The target was a Fido domain-containing protein from Candidatus Aenigmatarchaeota archaeon.

Target sequence: MNSEYIISKDQIKWINRKYGGGLRSDAEIESALHLGKGKSAFRKIAYLWRAILVGHPFTDGNKRTALITALTMLKACKIKTGKKVNENLVSGIRKIAGENVTNVNRIERLIRYAVTGD

Starting nanobody, numbered sequentially along the chain: QVQLQESGGGLVQPGGSLRLSCAASGLTVSKYDMGWFRQAPGKEREFVAMIWSRDNTIDYADSVKGRFTISRDNGKNTVYLQMDSLKPEDTAVYYCAAVYFTTNSGYDLFLKVSWGQGTQVTVSS

The predicted pose of the binder on its target:
């Protein structure tokens, strides 16, 4: 298992391919995976969400790719998900994309609140 | 309950060829995205080749294009990797994988990869 990373760059591209996108550049995704080494699951997701939602590495499906990437990583870490967590993650994704949120601490807080339910 | 069993690895000289096989049970290889990955010591697992079930298109990593060929035999429920013109940098454990999307609740779709145990390929003079 790629234990330091609970998702690979290729898996993120495969997720996007399900939603019909094309790759513009994987440079920001690669950088995000690097930055996430040794960090919590939430911080790892936050770096990837910034890369995907603000960096737009794909021509289409960036929001859906960000969602499924997060859900895949949370499942790999045995963190409970479901309808409420999904809805909260979607709300966070829309906020990050709509406001071009680049502060990773803020993105991580949105993810943490989405999962913990407060 | 999905099981993927690789075979066909071994020691081969540079320029040689090997054919890897992946026998599947608990899934039908024609209905899943099936692929090959490899992992050299001290390195991350990397993509080698994939057959996409929806449209049967095939993708290869740039490092193997023109040298490796992925295929499947639906009657034997088996996926193959023909590896020609092998180089020392191809030395790795090769894994068969089935890639699919699933959900626990209908709301939390996620990517799942089922891996085989791996087969060692060593390219050495």
């Amino acid at each position: 298992m790629n234990s330091e990373y609970i998702i690979s760059k290729d898996q993120i591209k495969w997720i996007n391919r399900k939603y019909g996108g094309g790759l513009r550049s994987d440079a920001e995704i690669e950088s995000a995976l690097h930055l996430g080494k040794g960090k919590s699951a939430f911080r790892k997701i936050a770096y990837l969400w910034r890369a995907i939602l603000v960096g737009h590495p794909f021509t289409d499906g960036n929001k859906r790719t960000a969602l499924i990437t997060a859900l895949t990583m949370l499942k790999a870490c045995k963190i409970k998900t479901g309808k409420k967590v999904n809805e909260n993650l979607v709300s966070g994704i829309r906020k990050i994309a709509g406001e071009n949120v680049t502060n990773v601490n803020r993105i991580e807080r949105l993810i943490r609140y989405a999962v913990t339910g407060d | 309950q999905v099981q993927l069993q690789e075979s066909g690895g071994g020691l081969v000289q540079p320029g040689g060829s090997l054919r890897l096989s992946c026998a599947a049970s608990g899934l039908t290889v024609s209905k899943y995205d099936m692929g090959w990955f490899r992992q050299a010591p001290g390195k991350e697992r990397e993509f080698v080749a994939m057959i996409w079930s929806r449209d049967n298109t095939i993708d290869y990593a740039d490092s193997v294009k023109g040298r490796f060929t992925i295929s499947r035999d639906n009657g034997k429920n088996t996926v193959y990797l023909q590896m020609d013109s092998l180089k020392p940098e191809d030395t790795a454990v090769y894994y068969c994988a089935a890639v699919y999307f699933t959900t626990n609740s209908g709301y939390d779709l996620f990517l799942k990869v089922s891996w085989g145990q791996g087969t060692q390929v060593t390219v050495s003079s």

All structures and binding outcomes described here were predicted by computation, not measured in a laboratory.

In round 1, Trp52Glu ranked far worse than the starting design and was discarded. The tryptophan, in CDR2, had rested against target Trp14 and Arg17, and without it no reliable complex could be modelled. Although glutamate can pair with arginine, it probably could not replace the broad aromatic surface.

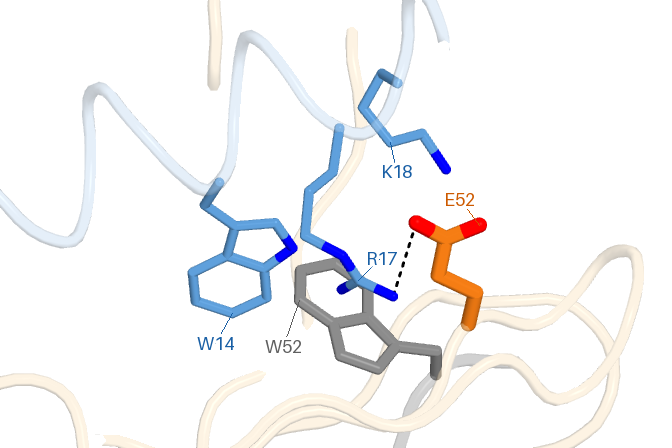
Trp52Glu near target Trp14, Arg17 and Lys18, with the old side chain in gray, the new one in orange and target residues in blue. Only one of the repeated predictions is pictured each time, with dashes for its possible hydrogen bonds; the description keeps to bonds found in a majority of the models.

Asn104Asp ranked better in round 2 and became the running best. This CDR3 asparagine had only grazed target Lys75, whereas the similarly sized but negatively charged aspartate formed a salt bridge with it, the likely source of the gain. Binder Leu111 also picked up contact with target Trp14.

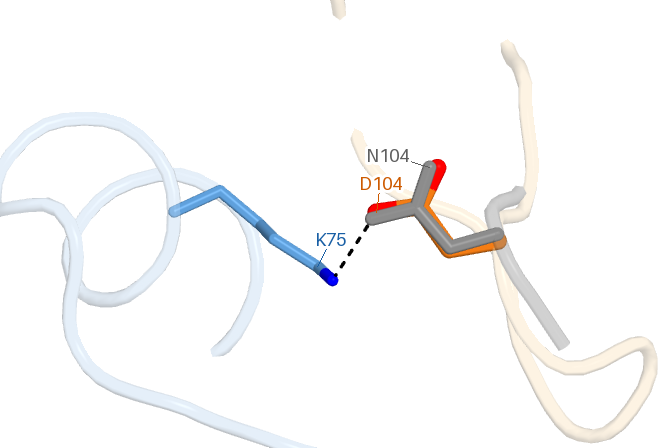
Asn104Asp beside target Lys75.

Round 3 introduced Trp52Tyr + Phe101Leu, which ranked far better and was carried forward. Tyr52 kept an aromatic ring against target Arg17 but gave up Trp14. In CDR3, Phe101 had contacted target Ile15, Lys18 and Ile68, while the smaller leucine lay against Lys18 and Tyr19. Target Lys18 gained a salt bridge to binder Asp33 and a hydrogen bond to the Val99 backbone, and binder Arg54 reached target Gly20. The smaller side chains may have let the loops settle around Lys18, though neither mutation was tested alone.

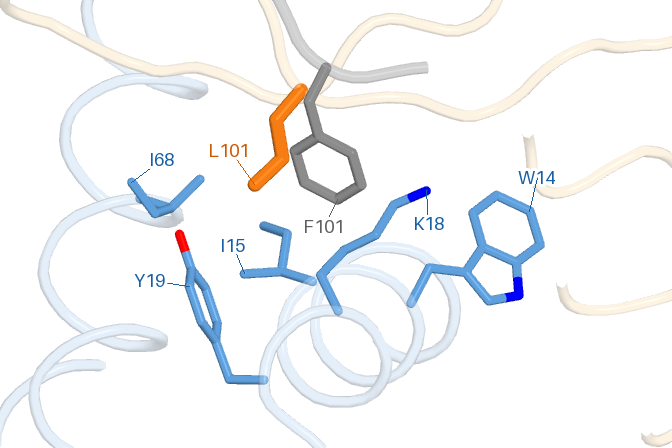
Phe101Leu among target Trp14, Ile15, Lys18, Tyr19 and Ile68.

Ser105His, in round 4, ranked about the same and was not kept. The CDR3 serine had brushed target Gly82, and histidine made no consistent contact. Binder Asp108 lost contacts with target Leu71 and Thr81, perhaps offset by a new hydrogen bond from the Tyr107 backbone to target Asn86.

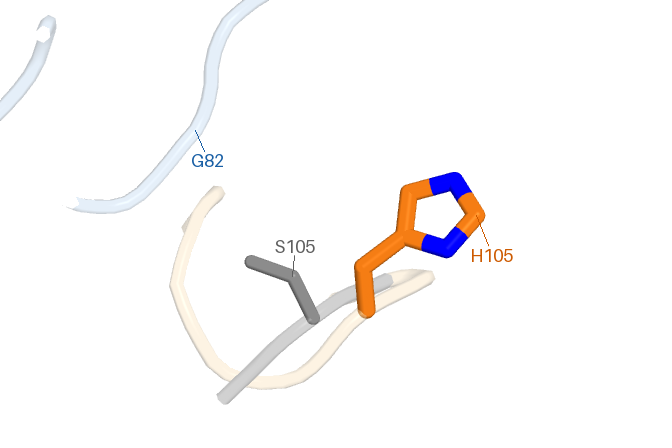
Ser105His near target Gly82.

In round 5, Tyr107Gln + Leu109Gly ranked worse than the running best. Glutamine preserved the tyrosine's contact with target Lys83, and position 109 was only loosely engaged before and after. However, binder Asp108, lying between them, lost its hydrogen bonds to target Thr81 and the Gly82 backbone. A more flexible CDR3 may have held it in place less well.

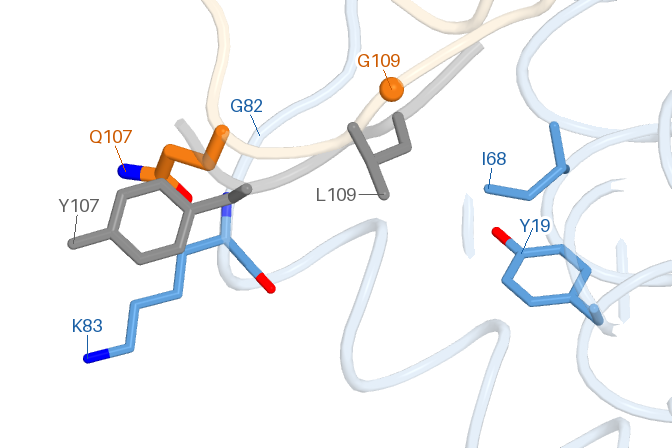
Tyr107Gln + Leu109Gly with target Tyr19, Ile68, Gly82 and Lys83.

Round 6 combined Asp33Trp + Ser105Asp + Asp108Leu and ranked far worse. In CDR1, Trp33 spread across target Trp14, Arg17 and Lys18 but forfeited the Lys18 salt bridge. Leu108 contacted target Thr81, Gly82 and Asn86 without the aspartate's hydrogen bonds, and Asp105 found no steady partner. Nonpolar contact apparently did not make up for the lost polar bonds.

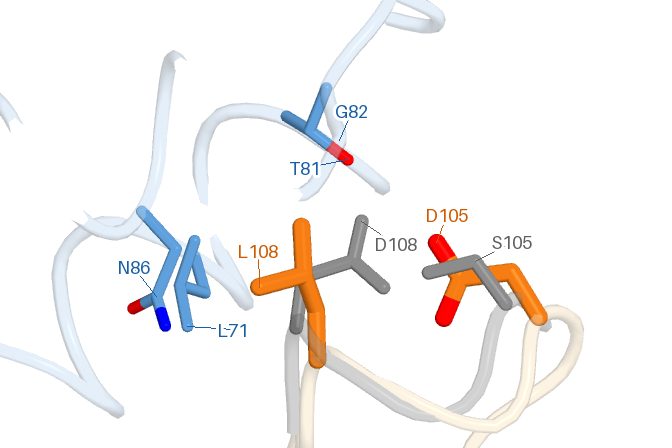
Asp108Leu and Ser105Asp with target Leu71, Thr81, Gly82 and Asn86.

Met50Ser + Asp104Pro + Asp108Thr ranked far worse in round 7. Ser50, in CDR2, still touched target Trp14, but Pro104 could not form the salt bridge to Lys75. Thr108 stayed against target Leu71 and Thr81 without reproducing the hydrogen bonds. Removing both CDR3 carboxylates was a plausible cause.

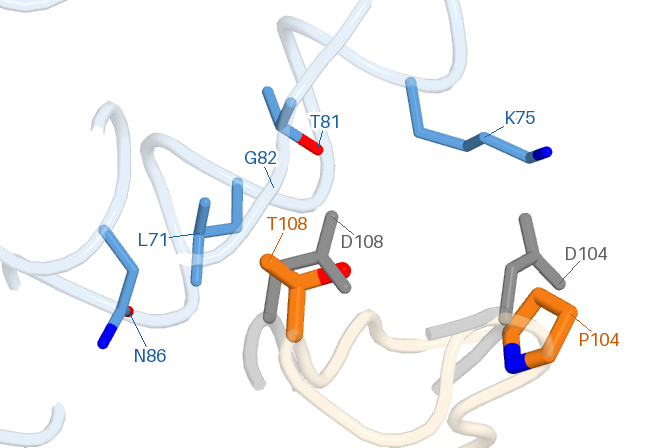
Asp108Thr and Asp104Pro with target Leu71, Lys75, Thr81, Gly82 and Asn86.

Round 8 tested Tyr107Gln + Asp108Phe + Phe110Leu, and the design ranked far worse. Gln107 kept only a marginal contact with target Lys83. Phe108 covered target Leu71, Thr81 and Gly82 but had no polar group to bond with them. Leu110 retained target Leu71 and Lys75 while losing Thr72, suggesting that it filled this helical surface less fully than phenylalanine.

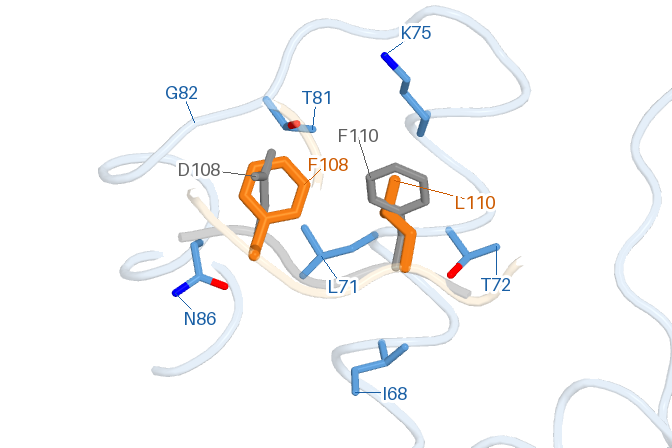
Asp108Phe and Phe110Leu with target Leu71, Thr72, Lys75, Thr81 and Gly82.

With Asp108Pro + Leu111Glu, round 9 ranked far worse and yielded no dependable binding arrangement. Leu111 had nestled among target Gln11, Ile15 and Thr72, where burying a charge would probably be costly. Proline also removed the side chain that had bonded to target Thr81 and Gly82, so the two effects could not be separated.

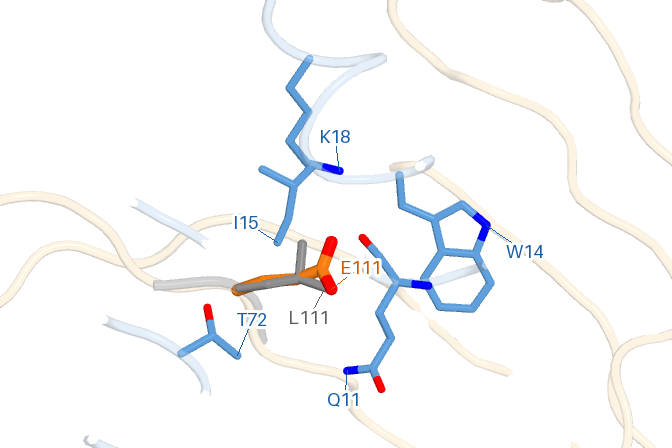
Leu111Glu among target Gln11, Trp14, Ile15, Lys18 and Thr72.

Asp33Ser alone ranked worse in round 10. The short, neutral serine scarcely reached target Lys18, and both the salt bridge and the lysine's hydrogen bond to the binder's Val99 backbone disappeared. Binder Ser53 formed a new hydrogen bond to Lys18, but this appeared to be a poor substitute for a complementary charge.

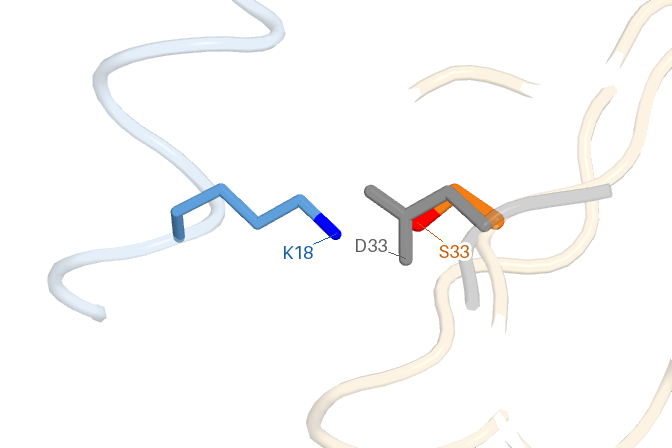
Asp33Ser beside target Lys18.

In round 11, Asp33Thr + Arg54Lys + Phe110Tyr also ranked worse. Threonine, like serine, lost the salt bridge to target Lys18. In CDR2, Arg54 had hydrogen-bonded to the Lys18 backbone and contacted target Gly20, whereas lysine only skimmed that stretch. Tyr110 preserved the phenylalanine's contacts, making the other two mutations the likelier causes.

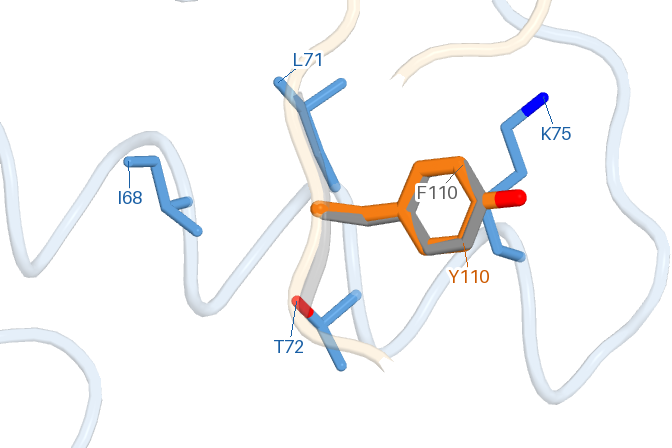
Phe110Tyr with target Ile68, Leu71, Thr72 and Lys75.

Asp33Phe + Asp108Pro ranked worse in round 12. Phe33 traded the salt bridge for nonpolar contact with target Trp14, Arg17 and Lys18, and Pro108 merely rested against target Thr81. CDR3 appeared to rearrange, with binder Gly106 forming a backbone hydrogen bond to Thr81 and Tyr107 moving from target Lys83 to Lys75 and Ile79. Because a complex still formed with Pro108, Leu111Glu became the stronger suspect in round 9.

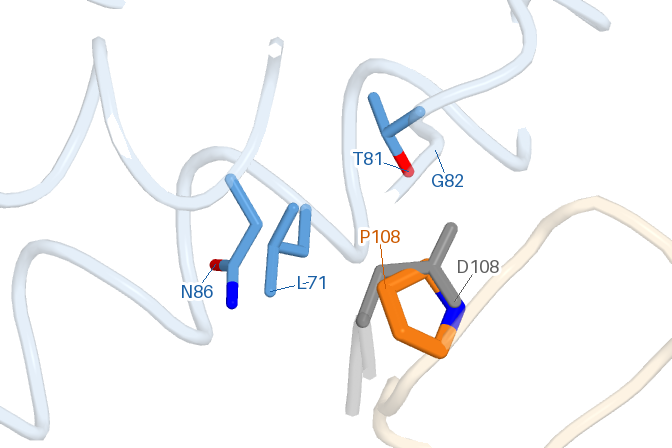
Asp108Pro with target Leu71, Thr81, Gly82 and Asn86.

Round 13, Arg54Ser + Leu109Pro + Leu111Pro, ranked far worse, and the nanobody could not be placed reliably on the target. Serine lacked the arginine's reach toward target Lys18 and Gly20. The prolines may have distorted CDR3, where Leu111 had supplied both a hydrophobic side chain and a backbone hydrogen bond to target Thr72.

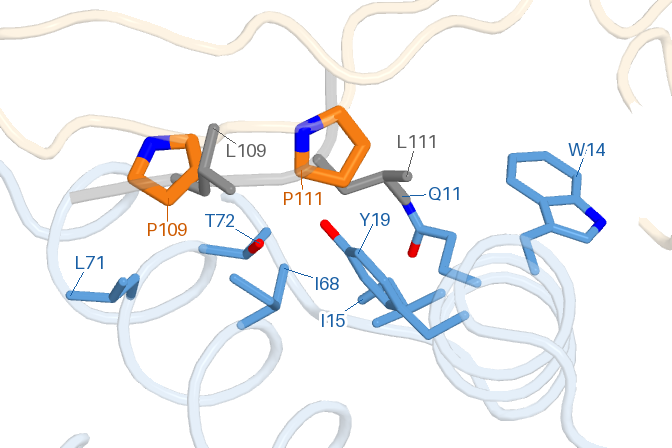
Leu111Pro and Leu109Pro with target Gln11, Ile15, Tyr19, Ile68, Leu71 and Thr72.

Asp55Glu + Tyr100Glu ranked worse in round 14. Asp55, in CDR2, had formed a salt bridge with target Arg17, which the longer glutamate did not maintain despite its identical charge. Glu100, in CDR3, remained as peripheral to target Lys18 as the tyrosine had been, and binder Arg54 lost its hold on Lys18 and Gly20. Acidic groups seemed to help only when precisely placed.

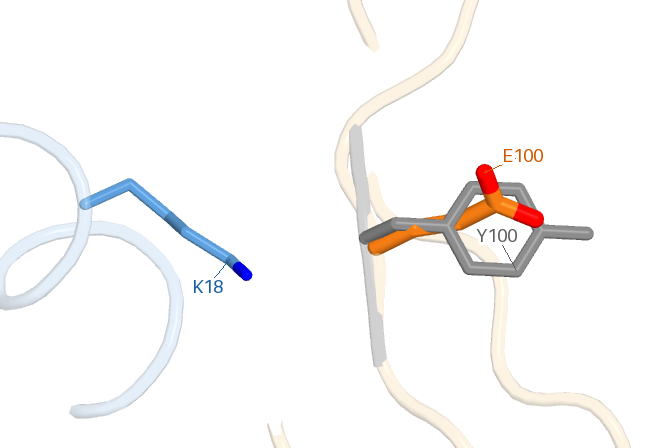
Tyr100Glu near target Lys18.

In round 15, Leu101Tyr + Leu109Gln + Leu111Met ranked worse. Met111 reproduced the leucine's contacts, and Gln109 stayed at the fringe of the interface. Tyr101 hydrogen-bonded to the target's Trp14 backbone but touched Ile15, Lys18 and Ile68, as the original phenylalanine had. Target Lys18 lost its bonds to binder Asp33 and Val99, suggesting that a ring at 101 interfered with that arrangement.

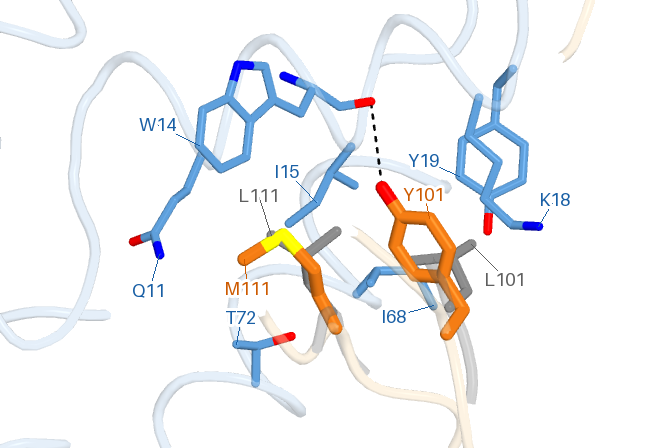
Leu111Met and Leu101Tyr with target Gln11, Trp14, Ile15, Lys18, Ile68 and Thr72.

Tyr52Asn + Phe110Ile + Leu111Phe ranked far worse in round 16. Ile110 and Phe111 kept their predecessors' target partners, and Phe111 added Trp14. Asn52, however, made only faint contact with target Arg17, and binder Arg54 disengaged from Lys18 and Gly20. This fitted a need for an aromatic residue at 52, although poorer fit in CDR3 could have contributed.

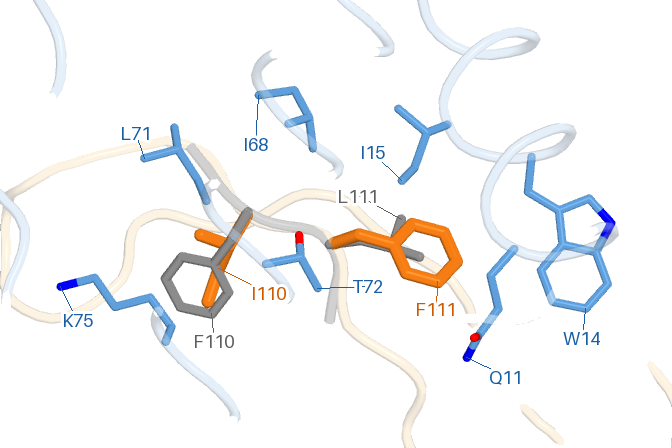
Leu111Phe and Phe110Ile with target Gln11, Trp14, Ile15, Leu71, Thr72 and Lys75.

Round 17 brought Ile58Leu + Val99Pro + Leu109Ile, which ranked better and became the running best. Position 58, in CDR2, stayed clear of the target, and 109 remained marginal. Pro99, in CDR3, kept the valine's contact with target Trp14 but lost the backbone hydrogen bond to Lys18. Trp14 exchanged its contacts with binder Phe37 and Met50 for contact and a hydrogen bond with Asp33, while framework Glu44 reached target Tyr5. Proline may have stiffened the loop favorably, but the mixed contact changes did not clearly explain the gain.

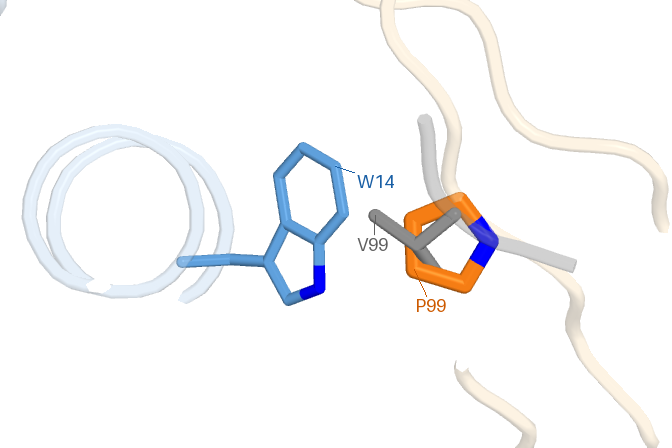
Val99Pro beside target Trp14.

Val113Ile ranked about the same in round 18 and was not retained. The extra carbon turned a glancing CDR3 contact with target Gln11 into a closer one, without evident benefit.

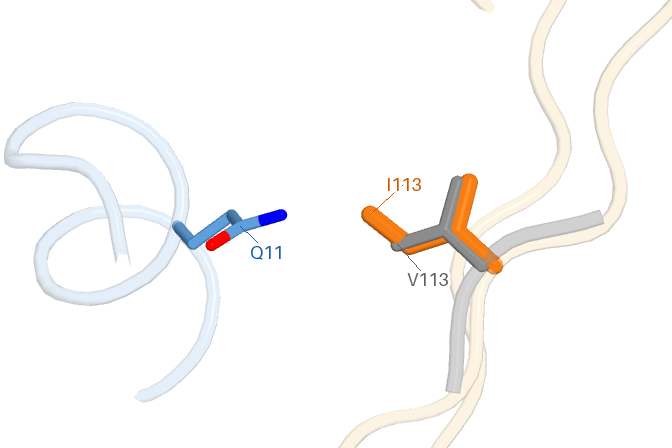
Val113Ile beside target Gln11.

The best design overall came from round 17 and carried Trp52Tyr + Ile58Leu + Val99Pro + Phe101Leu + Asn104Asp + Leu109Ile. It ranked far better than the starting nanobody, and its interface was predicted with confidence.

Final sequence: QVQLQESGGGLVQPGGSLRLSCAASGLTVSKYDMGWFRQAPGKEREFVAMIYSRDNTLDYADSVKGRFTISRDNGKNTVYLQMDSLKPEDTAVYYCAAPYLTTDSGYDIFLKVSWGQGTQVTVSS

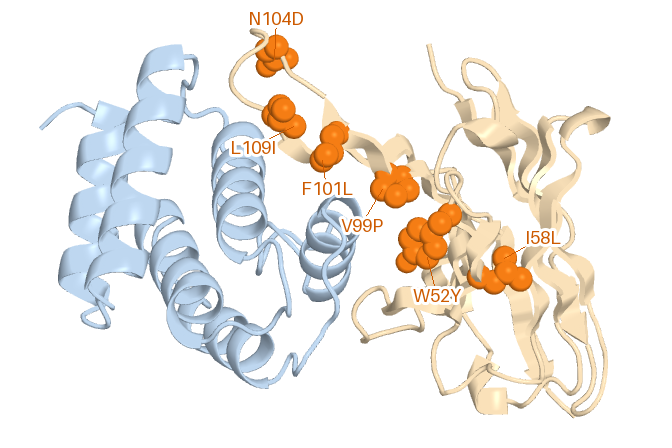
The whole final complex, with the target in pale blue, the binder in pale orange and side chains that differ from the start as orange spheres.

Overall, the predictions favored hydrophobic contact with the target's helices, bordered by well-placed aspartates. Binder Asp33 paired with target Lys18, Asp104 with Lys75 and Asp55 with Arg17, with single mutations supporting the first two. Binder Asp108 hydrogen-bonded to target Thr81 and Gly82 and, in the final model, also paired with Lys75. Every design that replaced it ranked worse, though each carried other mutations.

The favored nonpolar side chains were an aromatic at binder position 52 against target Arg17, proline at 99 against Trp14, and leucine rather than a ring at 101 near Lys18 and Tyr19. Binder Phe110 covered target Leu71, Thr72 and Lys75, while Leu111 sat among Gln11, Trp14, Ile15 and Thr72 with its backbone bonded to Thr72. Larger side chains at 105 and 113 offered no predicted advantage. The predictions argued against trading the interface aspartates for neutral or bulky residues, removing the ring at 52, or placing a charge or proline at 111.